# Refining a minibinder against 3-hydroxyacyl-ACP dehydratase

The target is a 3-hydroxyacyl-ACP dehydratase from unclassified Bacteroidota.

Target sequence: MKLENLYKIEELPSAEGSSRLFEAIINPQSDIFKGHFPGAPVLPGVCTLYMLKDCLSLALNSDVTISEISQCKFTGMVDPVSEQRMEFQTEIKEESEKTGRVNATVKMGETGRVIMKFRGGYRIG

Starting binder sequence: ESVVVINKKDRAIVVSIEEAEKAPPRSVTLPDGSRVAVFRLPSKNAPVAAYEDKDGNRYYGGIFDLNKDKAAGVFPVNGEQLLIQVKKKDVGLQ

A model of the two together, with the target as the first chain:
């Protein structure tokens, strides 16, 4: 919801199967980058996790919570002035009506540089 | 010096570290001897976390809520981001 004016997320067409692809576009003019950090803007890692949560909410058309983390590795910083487009490649496996697993690889759109790899669980509601 | 946190209304906000440290922290020592402290800021409706490594270096970050028992702190450490899970009861979250 209210990472207002920081990013927008859309689901992109994916070929088939359980893979779901999302694009996030960062607003480099967001006020948070004036404080994080002055002269050296960096997207906070918590925001990347929140973006993933929003991707899952779009995919499942529900209010989704990331409820478990098995692995989360950040493999790069995001400079929102240099690169604004992120791709979230997700694989979603339903386990019950309200729970499931997700694997995600997050890349910068222009370079393909991986910035996060994630394995965890989600809950609907 | 500042840190970005996500408040309970799902907004990203910038919080001064100096202001955050005025709140009394609750902390936990991890098995490897490092520590996580959480400063709760009622006026911001958002916690600020600090990670202290074994050498005494301190890094600040936000908290990502997981479930009734656990949360994760995300800290910029040496040009990367470090995710550390904690039990909410150990750091006064709930």
């Amino acid at each position: 919801m209210k990472l207002e004016n920081l990013y927008k997320i859309e689901e992109l067409p994916s070929a088939e199967g359980s893979s779901r692809l999302f694009e996030a576009i960062i607003n480099p003019q967001s006020d948070i980058f004036k404080g994080h950090f002055p002269g050296a803007p960096v997207l906070p890692g918590v925001c990347t996790l929140y973006m993933l949560k929003d991707c899952l909410s779009l995919a499942l058309n529900s209010d989704v919570t990331i409820s478990e983390i098995s692995q989360c590795k950040f493999t790069g910083m995001v400079d929102p002035v240099s690169e604004q487009r992120m791709e979230f490649q997700t694989e979603i496996k339903e386990e019950s009506e309200k729970t499931g697993r997700v694997n995600a690889t997050v890349k910068m759109g222009e370079t393909g540089r991986v910035i996060m790899k994630f394995r965890g669980g989600y809950r609907i509601g | 010096e500042s840190v970005v946190v996500i408040n309970k209304k799902d907004r990203a906000i910038v919080v001064s570290i100096e202001e955050a440290e005025k709140a009394p922290p609750r902390s936990v020592t991890l098995p490897d001897g490092s520590r996580v402290a959480v400063f709760r800021l009622p006026s911001k409706n958002a916690p600020v976390a600090a990670y202290e490594d074994k050498d005494g270096n301190r890094y600040y970050g936000g908290i990502f809520d997981l479930n009734k028992d656990k949360a994760a702190g995300v800290f910029p450490v040496n040009g990367e981001q470090l995710l550390i899970q904690v039990k909410k009861k150990d750091v006064g979250l709930q």

All structures and binding outcomes described here are computed, not measured.

## Step 1: glutamate 1 to glutamine

Each step is compared with the reference, the best design so far, which begins as the starting binder. This swap changes glutamate 1 to glutamine, in a terminal loop that has no steady contact with the target.

The model sees no real difference, and the reference stays. Gln1 is just as detached, so the charge here probably matters little.

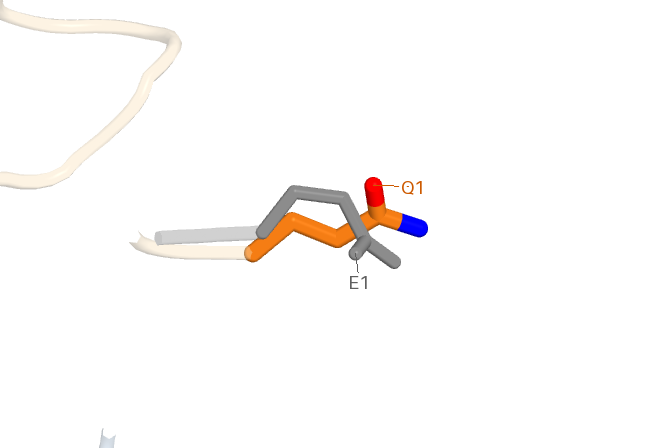
Glutamate 1 to glutamine, with the old side chain in gray and the new one in orange; target residues, blue in these close-ups, are too distant to appear here. The close-ups each come from a single predicted structure, whose polar contacts are dashed; the text follows the consensus of the predictions, so the two can differ.

## Step 2: glycine 62 to alanine

The binder's Gly62, in strand 6, only grazes the target's helical Val46. It becomes alanine.

This design is more likely to bind, by the model, and becomes the reference. Ala62 packs against Val46, suggesting that its methyl group fills a small hydrophobic gap. Elsewhere, binder Ser2 gains a hydrogen bond to the backbone of target Gly35, and binder Arg11 forms a salt bridge with target Glu4.

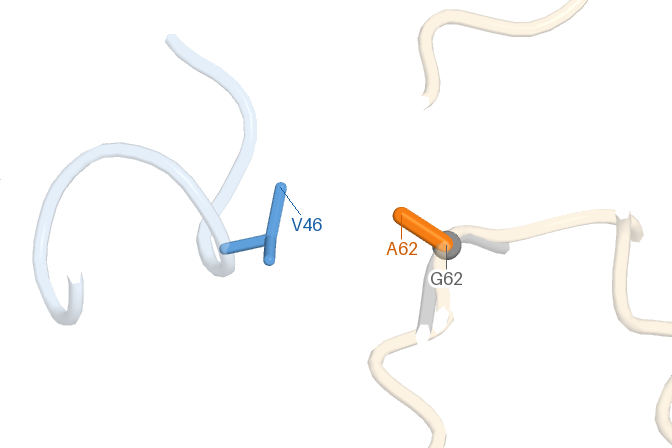
Glycine 62 to alanine, beside target Val46.

## Step 3: valine 74 to alanine

In strand 7, the binder's Val74 rests against target Gly45, Val46 and Phe74. The swap shortens it to alanine.

The result is a large predicted loss, so valine stays. Ala74 only brushes Val46, and binder Gln81 loses its packing on target Met77. Removing valine's branches probably leaves a hollow in a well-packed hydrophobic patch.

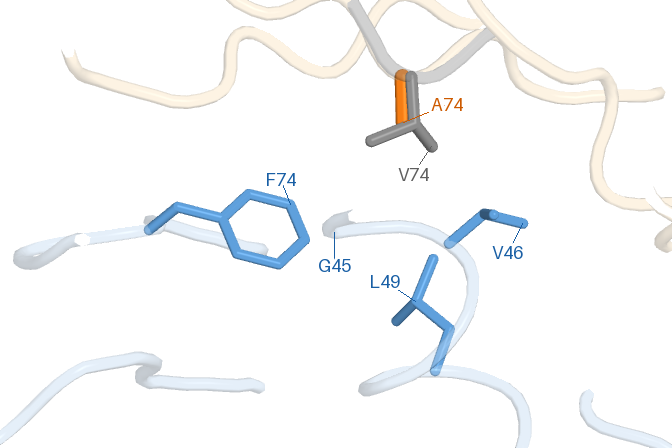
Valine 74 to alanine, with target Gly45, Val46, Leu49 and Phe74.

## Step 4: glutamate 80 to valine

Binder Glu80, in strand 8, lies at the fringe of target Met77. Here it changes to valine.

The variant underperforms in silico and is dropped. Val80 skims target Phe74 and Met77, contacts that do not explain the loss. Possibly this peripheral position suits a long polar side chain better than a hydrophobic one that finds little to bury itself against.

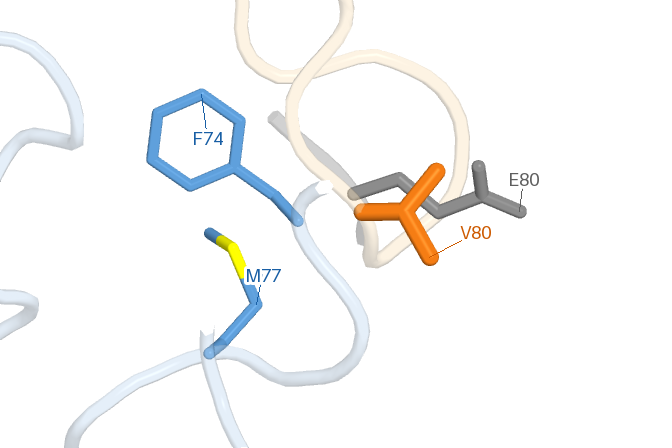
Glutamate 80 to valine, near target Phe74 and Met77.

## Step 5: glutamate 80 to lysine

The same Glu80, with its light touch on target Met77, now becomes lysine.

Predicted binding is about level, and the reference is kept. Lys80 grazes Met77 much as glutamate does. Since reversing the charge is tolerated while valine is not, polarity may matter more here than the sign of the charge.

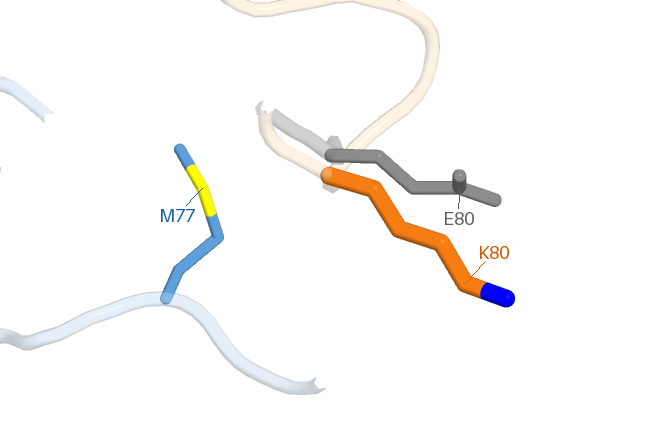
Glutamate 80 to lysine, near target Met77.

## Step 6: alanine 12 to glutamate and phenylalanine 64 to glycine

The binder's Ala12, in strand 2, sits against target Ile32, while its Phe64, in strand 6, lies across target Val46, Leu49, Tyr50 and Ile66. They become glutamate and glycine, respectively.

The pair is far less likely to bind, by the model, and is discarded. No reliable bound arrangement emerges, so there are no new contacts to read. Either swap could be responsible: one puts a charge against a hydrophobic residue, and the other strips away a large ring and may loosen the strand.

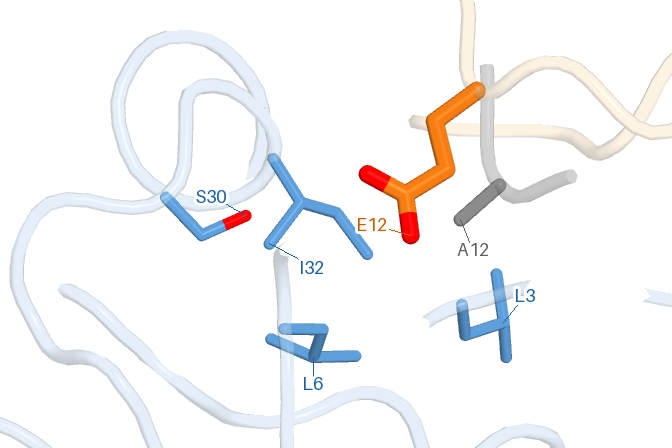
Alanine 12 to glutamate, with target Leu3, Leu6, Ser30 and Ile32.

## Step 7: valine 4 to serine and isoleucine 6 to tyrosine

Both swaps fall in the binder's strand 1. Val4, which contacts target Ile32, His36 and Pro44, becomes serine. Ile6, which contacts target Leu3, Val46 and Tyr50, becomes tyrosine.

In silico, the design underperforms badly, and the reference holds. Ser4 leaves valine's partners to pack on target Gly35 and hydrogen-bond to its backbone. Tyr6 spreads over target Leu6, Ile32, Pro44, Val46, Cys47 and Tyr50. Meanwhile, binder Ser2 loses its hydrogen bond, Asp10 its packing on target Tyr50, and Arg11 its salt bridge.

The bulky ring may displace the strand, or serine may be too small and polar for valine's site. Touching more of the target does not guarantee a better fit.

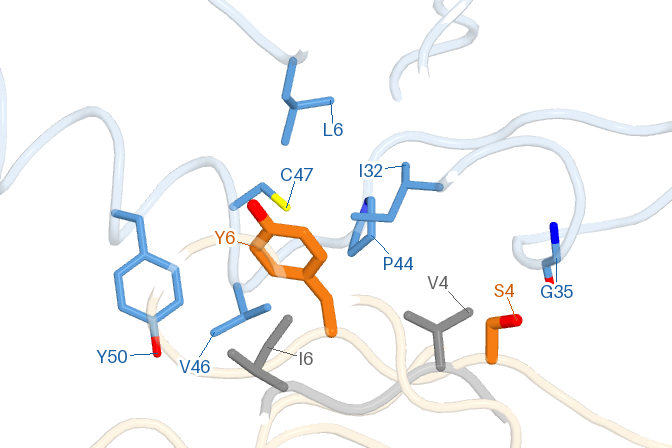
Valine 4 to serine and isoleucine 6 to tyrosine, with the old binder laid onto the new pose, among target residues including Ile32, Gly35, Pro44 and Tyr50.

## Step 8: aspartate 10 to tyrosine and glutamine 85 to tyrosine

Binder Asp10, in strand 2, makes a backbone-to-backbone hydrogen bond with target Leu3 and leans on target Tyr50. Binder Gln85, in strand 8, hydrogen-bonds to the backbone of target Ile69. Both become tyrosine.

A large predicted loss follows, and neither swap is kept. Tyr10 still meets Tyr50 but lacks the bond to Leu3. Tyr85 keeps the bond to Ile69 and also packs against it, while binder Gln81 slips off target Met77. Large rings may be hard to accommodate at these polar positions, though their separate effects are unknown.

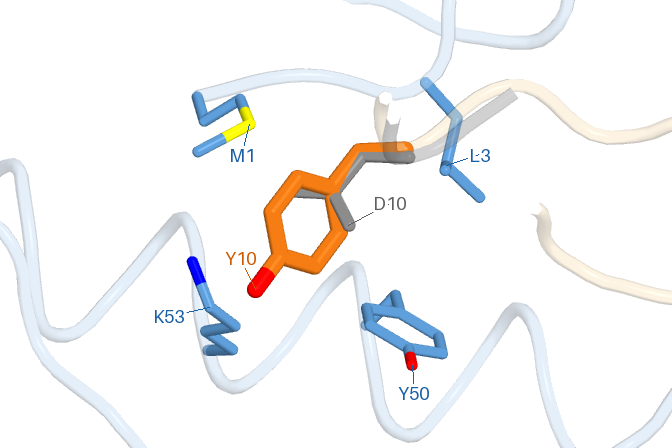
Aspartate 10 to tyrosine, with target Met1, Leu3, Tyr50 and Lys53.

## Step 9: phenylalanine 64 to tyrosine and glutamate 80 to arginine

The binder's Phe64, covering target Val46, Leu49, Tyr50 and Ile66, becomes tyrosine. Its Glu80, at the edge of target Met77, becomes arginine.

The design performs on a par with the reference in silico and does not replace it. Tyr64 keeps the same partners, presumably because the ring is preserved. Arg80 only skims target Phe74, Thr75 and Met77, consistent with an outlying position that accepts long charged side chains.

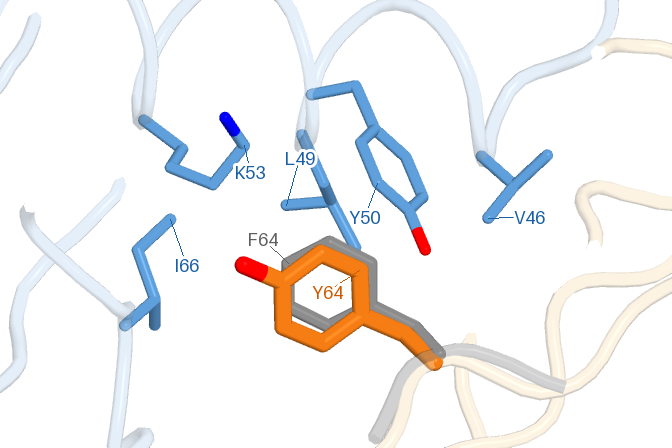
Phenylalanine 64 to tyrosine, with target Val46, Leu49, Tyr50, Lys53 and Ile66.

## Step 10: isoleucine 6 to alanine and glycine 79 to arginine

Binder Ile6, nestled against target Leu3, Val46 and Tyr50, changes to alanine. Binder Gly79, a loop residue just within reach of target Met77, changes to arginine.

By the model, this variant is much less likely to bind, so it is set aside. Ala6 has no steady target contact, and Arg79 still only brushes Met77. Binder Ser2 loses its bond to target Gly35, and binder Leu66 its packing on target Ser67. Alanine may be too short to anchor strand 1, but replacing a flexible loop glycine could also strain the binder.

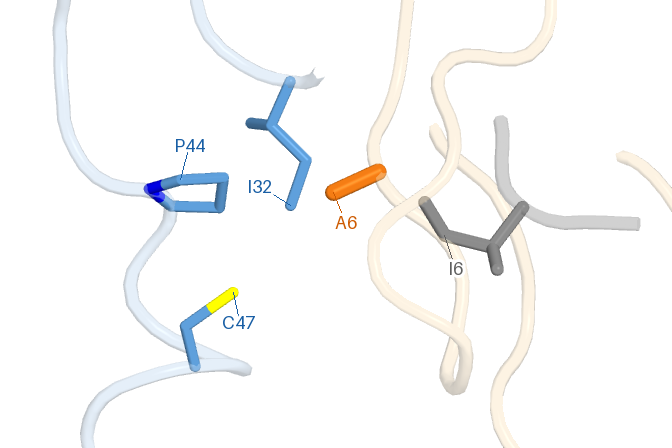
Isoleucine 6 to alanine, with the old binder laid onto the new pose, near target Ile32, Pro44 and Cys47.

## Step 11: arginine 11 to lysine

In strand 2, binder Arg11 lies against target Glu4 and forms a salt bridge with it. The swap substitutes lysine.

There is no clear predicted gain or loss, and arginine stays. Lys11 preserves both the packing and the salt bridge, so either long, positive side chain appears to serve.

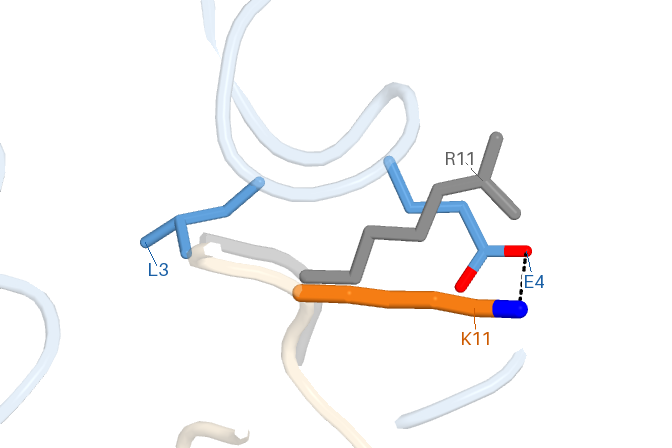
Arginine 11 to lysine, beside target Leu3 and Glu4.

## Step 12: phenylalanine 64 to valine and proline 76 to valine

The binder's Phe64 spans target Val46, Leu49, Tyr50 and Ile66, and its Pro76, in strand 7, grazes target Phe37. Each becomes valine.

The combination is a predicted loss and is not carried forward. Val64 barely reaches Val46 and Leu49, whereas Val76 now packs on Phe37. Binder Gln81 gains a hydrogen bond to the backbone of target Leu43 but stops packing on target Gly45, and binder Ser2 loses its bond to target Gly35. The thinner coverage at position 64 is a plausible cause, although this pair cannot isolate it.

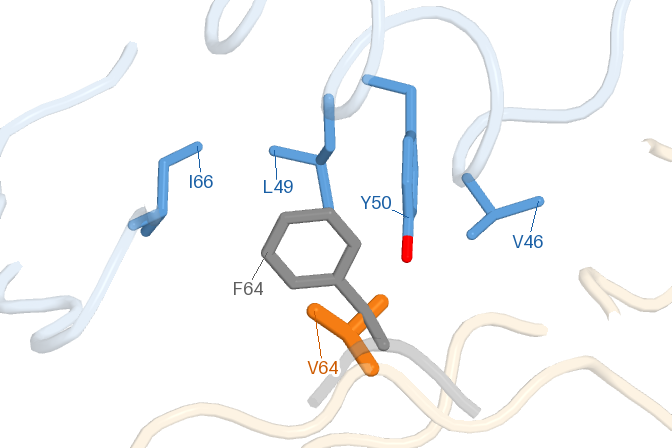
Phenylalanine 64 to valine, with target Val46, Leu49, Tyr50 and Ile66.

## Step 13: phenylalanine 64 to methionine

This time binder Phe64, on the same patch of target Val46, Leu49, Tyr50 and Ile66, changes alone, to methionine.

The variant is about as likely to bind, by the model, and the reference is unchanged. Met64 gives up Val46 but holds Leu49, Tyr50 and Ile66. An aromatic ring seems dispensable if a long, flexible hydrophobic chain can cover most of the same surface.

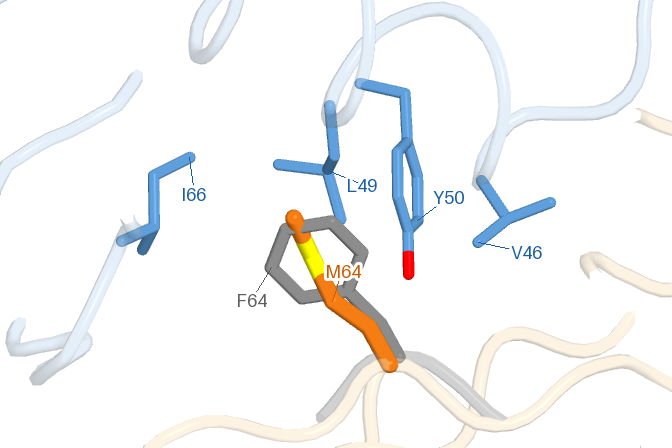
Phenylalanine 64 to methionine, with target Val46, Leu49, Tyr50 and Ile66.

## Step 14: glutamine 81 to glutamate

Binder Gln81, in strand 8, hydrogen-bonds to the backbone of target Gly45 and packs on target Gly45, Phe74 and Met77. It becomes glutamate, similar in shape but negatively charged.

The prediction hardly moves, so the swap is not adopted. Glu81 retains the hydrogen bond and the packing on Gly45 and Phe74, losing Met77. The shared shape, with an oxygen able to accept a hydrogen bond, probably explains the tolerance.

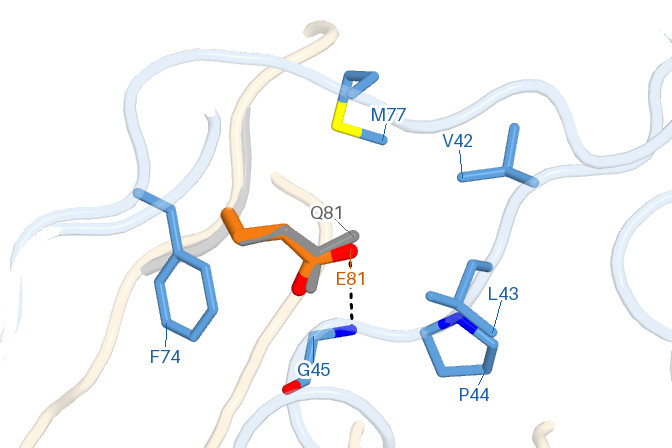
Glutamine 81 to glutamate, among target residues including Gly45, Phe74 and Met77.

## Step 15: phenylalanine 64 to isoleucine

The binder's Phe64, still against target Val46, Leu49, Tyr50 and Ile66, is exchanged for isoleucine.

This design underperforms in silico, and phenylalanine stays. Ile64 packs only on Tyr50. Other contacts fall away too: binder Ile6 with target Leu3, binder Ala12 with target Ile32, and binder Gln81 with target Met77. Like valine, isoleucine branches close to the backbone and probably lacks the reach of phenylalanine, tyrosine or methionine. Being hydrophobic does not appear to be enough here.

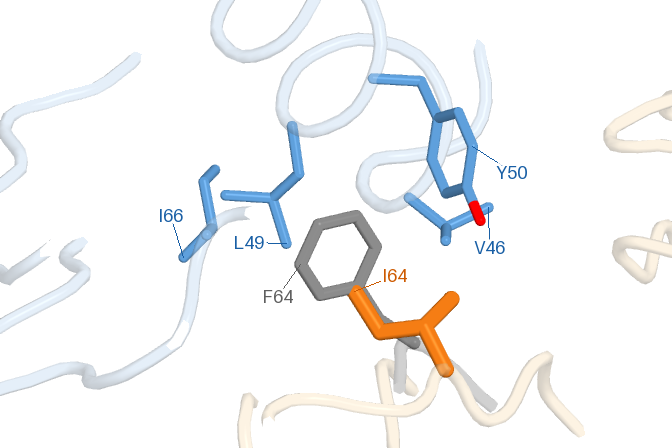
Phenylalanine 64 to isoleucine, with target Val46, Leu49, Tyr50 and Ile66.

## Step 16: proline 47 to histidine and glutamine 81 to asparagine

Binder Pro47, in strand 5, has no steady target contact and becomes histidine. Binder Gln81, which bonds to the backbone of target Gly45 and packs on Gly45, Phe74 and Met77, becomes the shorter asparagine.

Together they outperform the reference in silico, and this design takes its place. His47 also stays clear of the target. Asn81 keeps Phe74 and Met77 but lets go of Gly45, and binder Asp10 no longer packs on target Tyr50.

These contacts do not explain the gain. Removing a proline might relax the strand, or asparagine might fit more comfortably, but neither swap is tested alone.

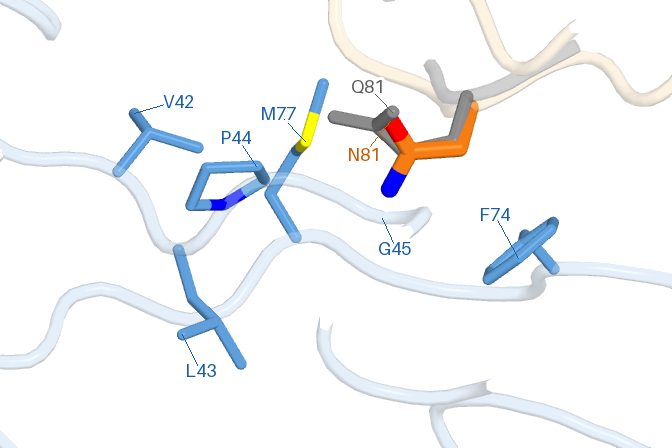
Glutamine 81 to asparagine, among target residues including Gly45, Phe74 and Met77.

## Step 17: isoleucine 6 to valine

Binder Ile6, in contact with target Leu3, Val46 and Tyr50, is trimmed to valine.

Predicted binding is essentially unchanged, and the reference keeps isoleucine. Val6 packs only on Tyr50, yet this carries no evident cost. A medium-sized, branched hydrophobic residue may be enough to seat the strand.

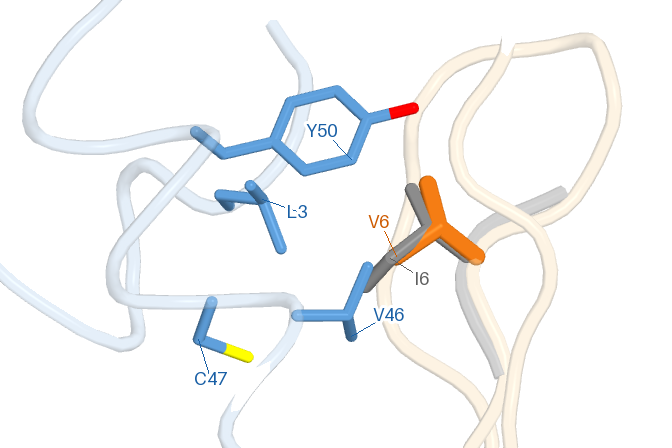
Isoleucine 6 to valine, with target Leu3, Val46, Cys47 and Tyr50.

## The final design

The best design comes from step 16 and carries glycine 62 to alanine, proline 47 to histidine and glutamine 81 to asparagine. By the model, it is far more likely to bind than the starting binder, and its interface is predicted with confidence.

Final binder sequence: ESVVVINKKDRAIVVSIEEAEKAPPRSVTLPDGSRVAVFRLPSKNAHVAAYEDKDGNRYYGAIFDLNKDKAAGVFPVNGENLLIQVKKKDVGLQ

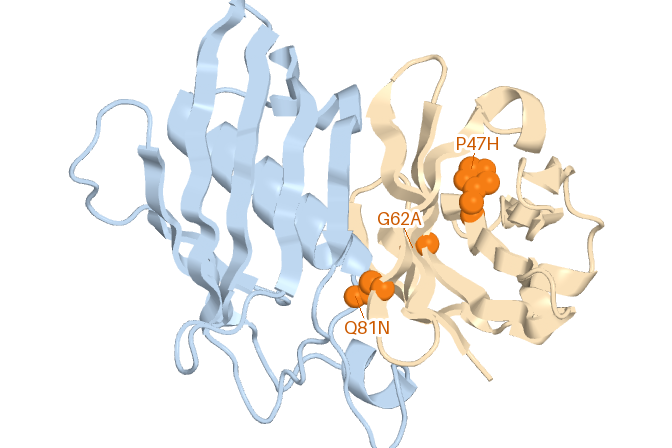
The final complex, with the target in pale blue, the binder in pale orange and the side chains that differ from the start as orange spheres.

## What this target wants from a binder

The predictions favor close hydrophobic packing around the target's Val46, Leu49 and Tyr50. On the binder, that means alanine over glycine at position 62, valine over alanine at 74, and a long or aromatic side chain at 64. Phenylalanine and methionine serve there, as does tyrosine in a paired swap. Position 6 accepts isoleucine or valine.

Around this center, binder Val4, Ala12 and Val14 cover target Ile32, while binder Leu66 and Leu83 meet target Ile69. Binder Ser2, Asn67 and Gln85 hydrogen-bond to the target's backbone. None of these is tested alone, so their importance is inferred mainly from the modelled structure. Position 81, beside target Phe74 and Met77, accommodates polar residues, with asparagine favored in combination with His47. Positions 11 and 80 suit long charged side chains, of either sign at 80.

The predictions argue against shrinking Val74, placing short or branched side chains at 64, and putting valine at 80. With less certainty, because the evidence comes from paired swaps, they also disfavor alanine or tyrosine at 6, serine at 4, glutamate at 12, arginine at 79, and tyrosine at 10 or 85.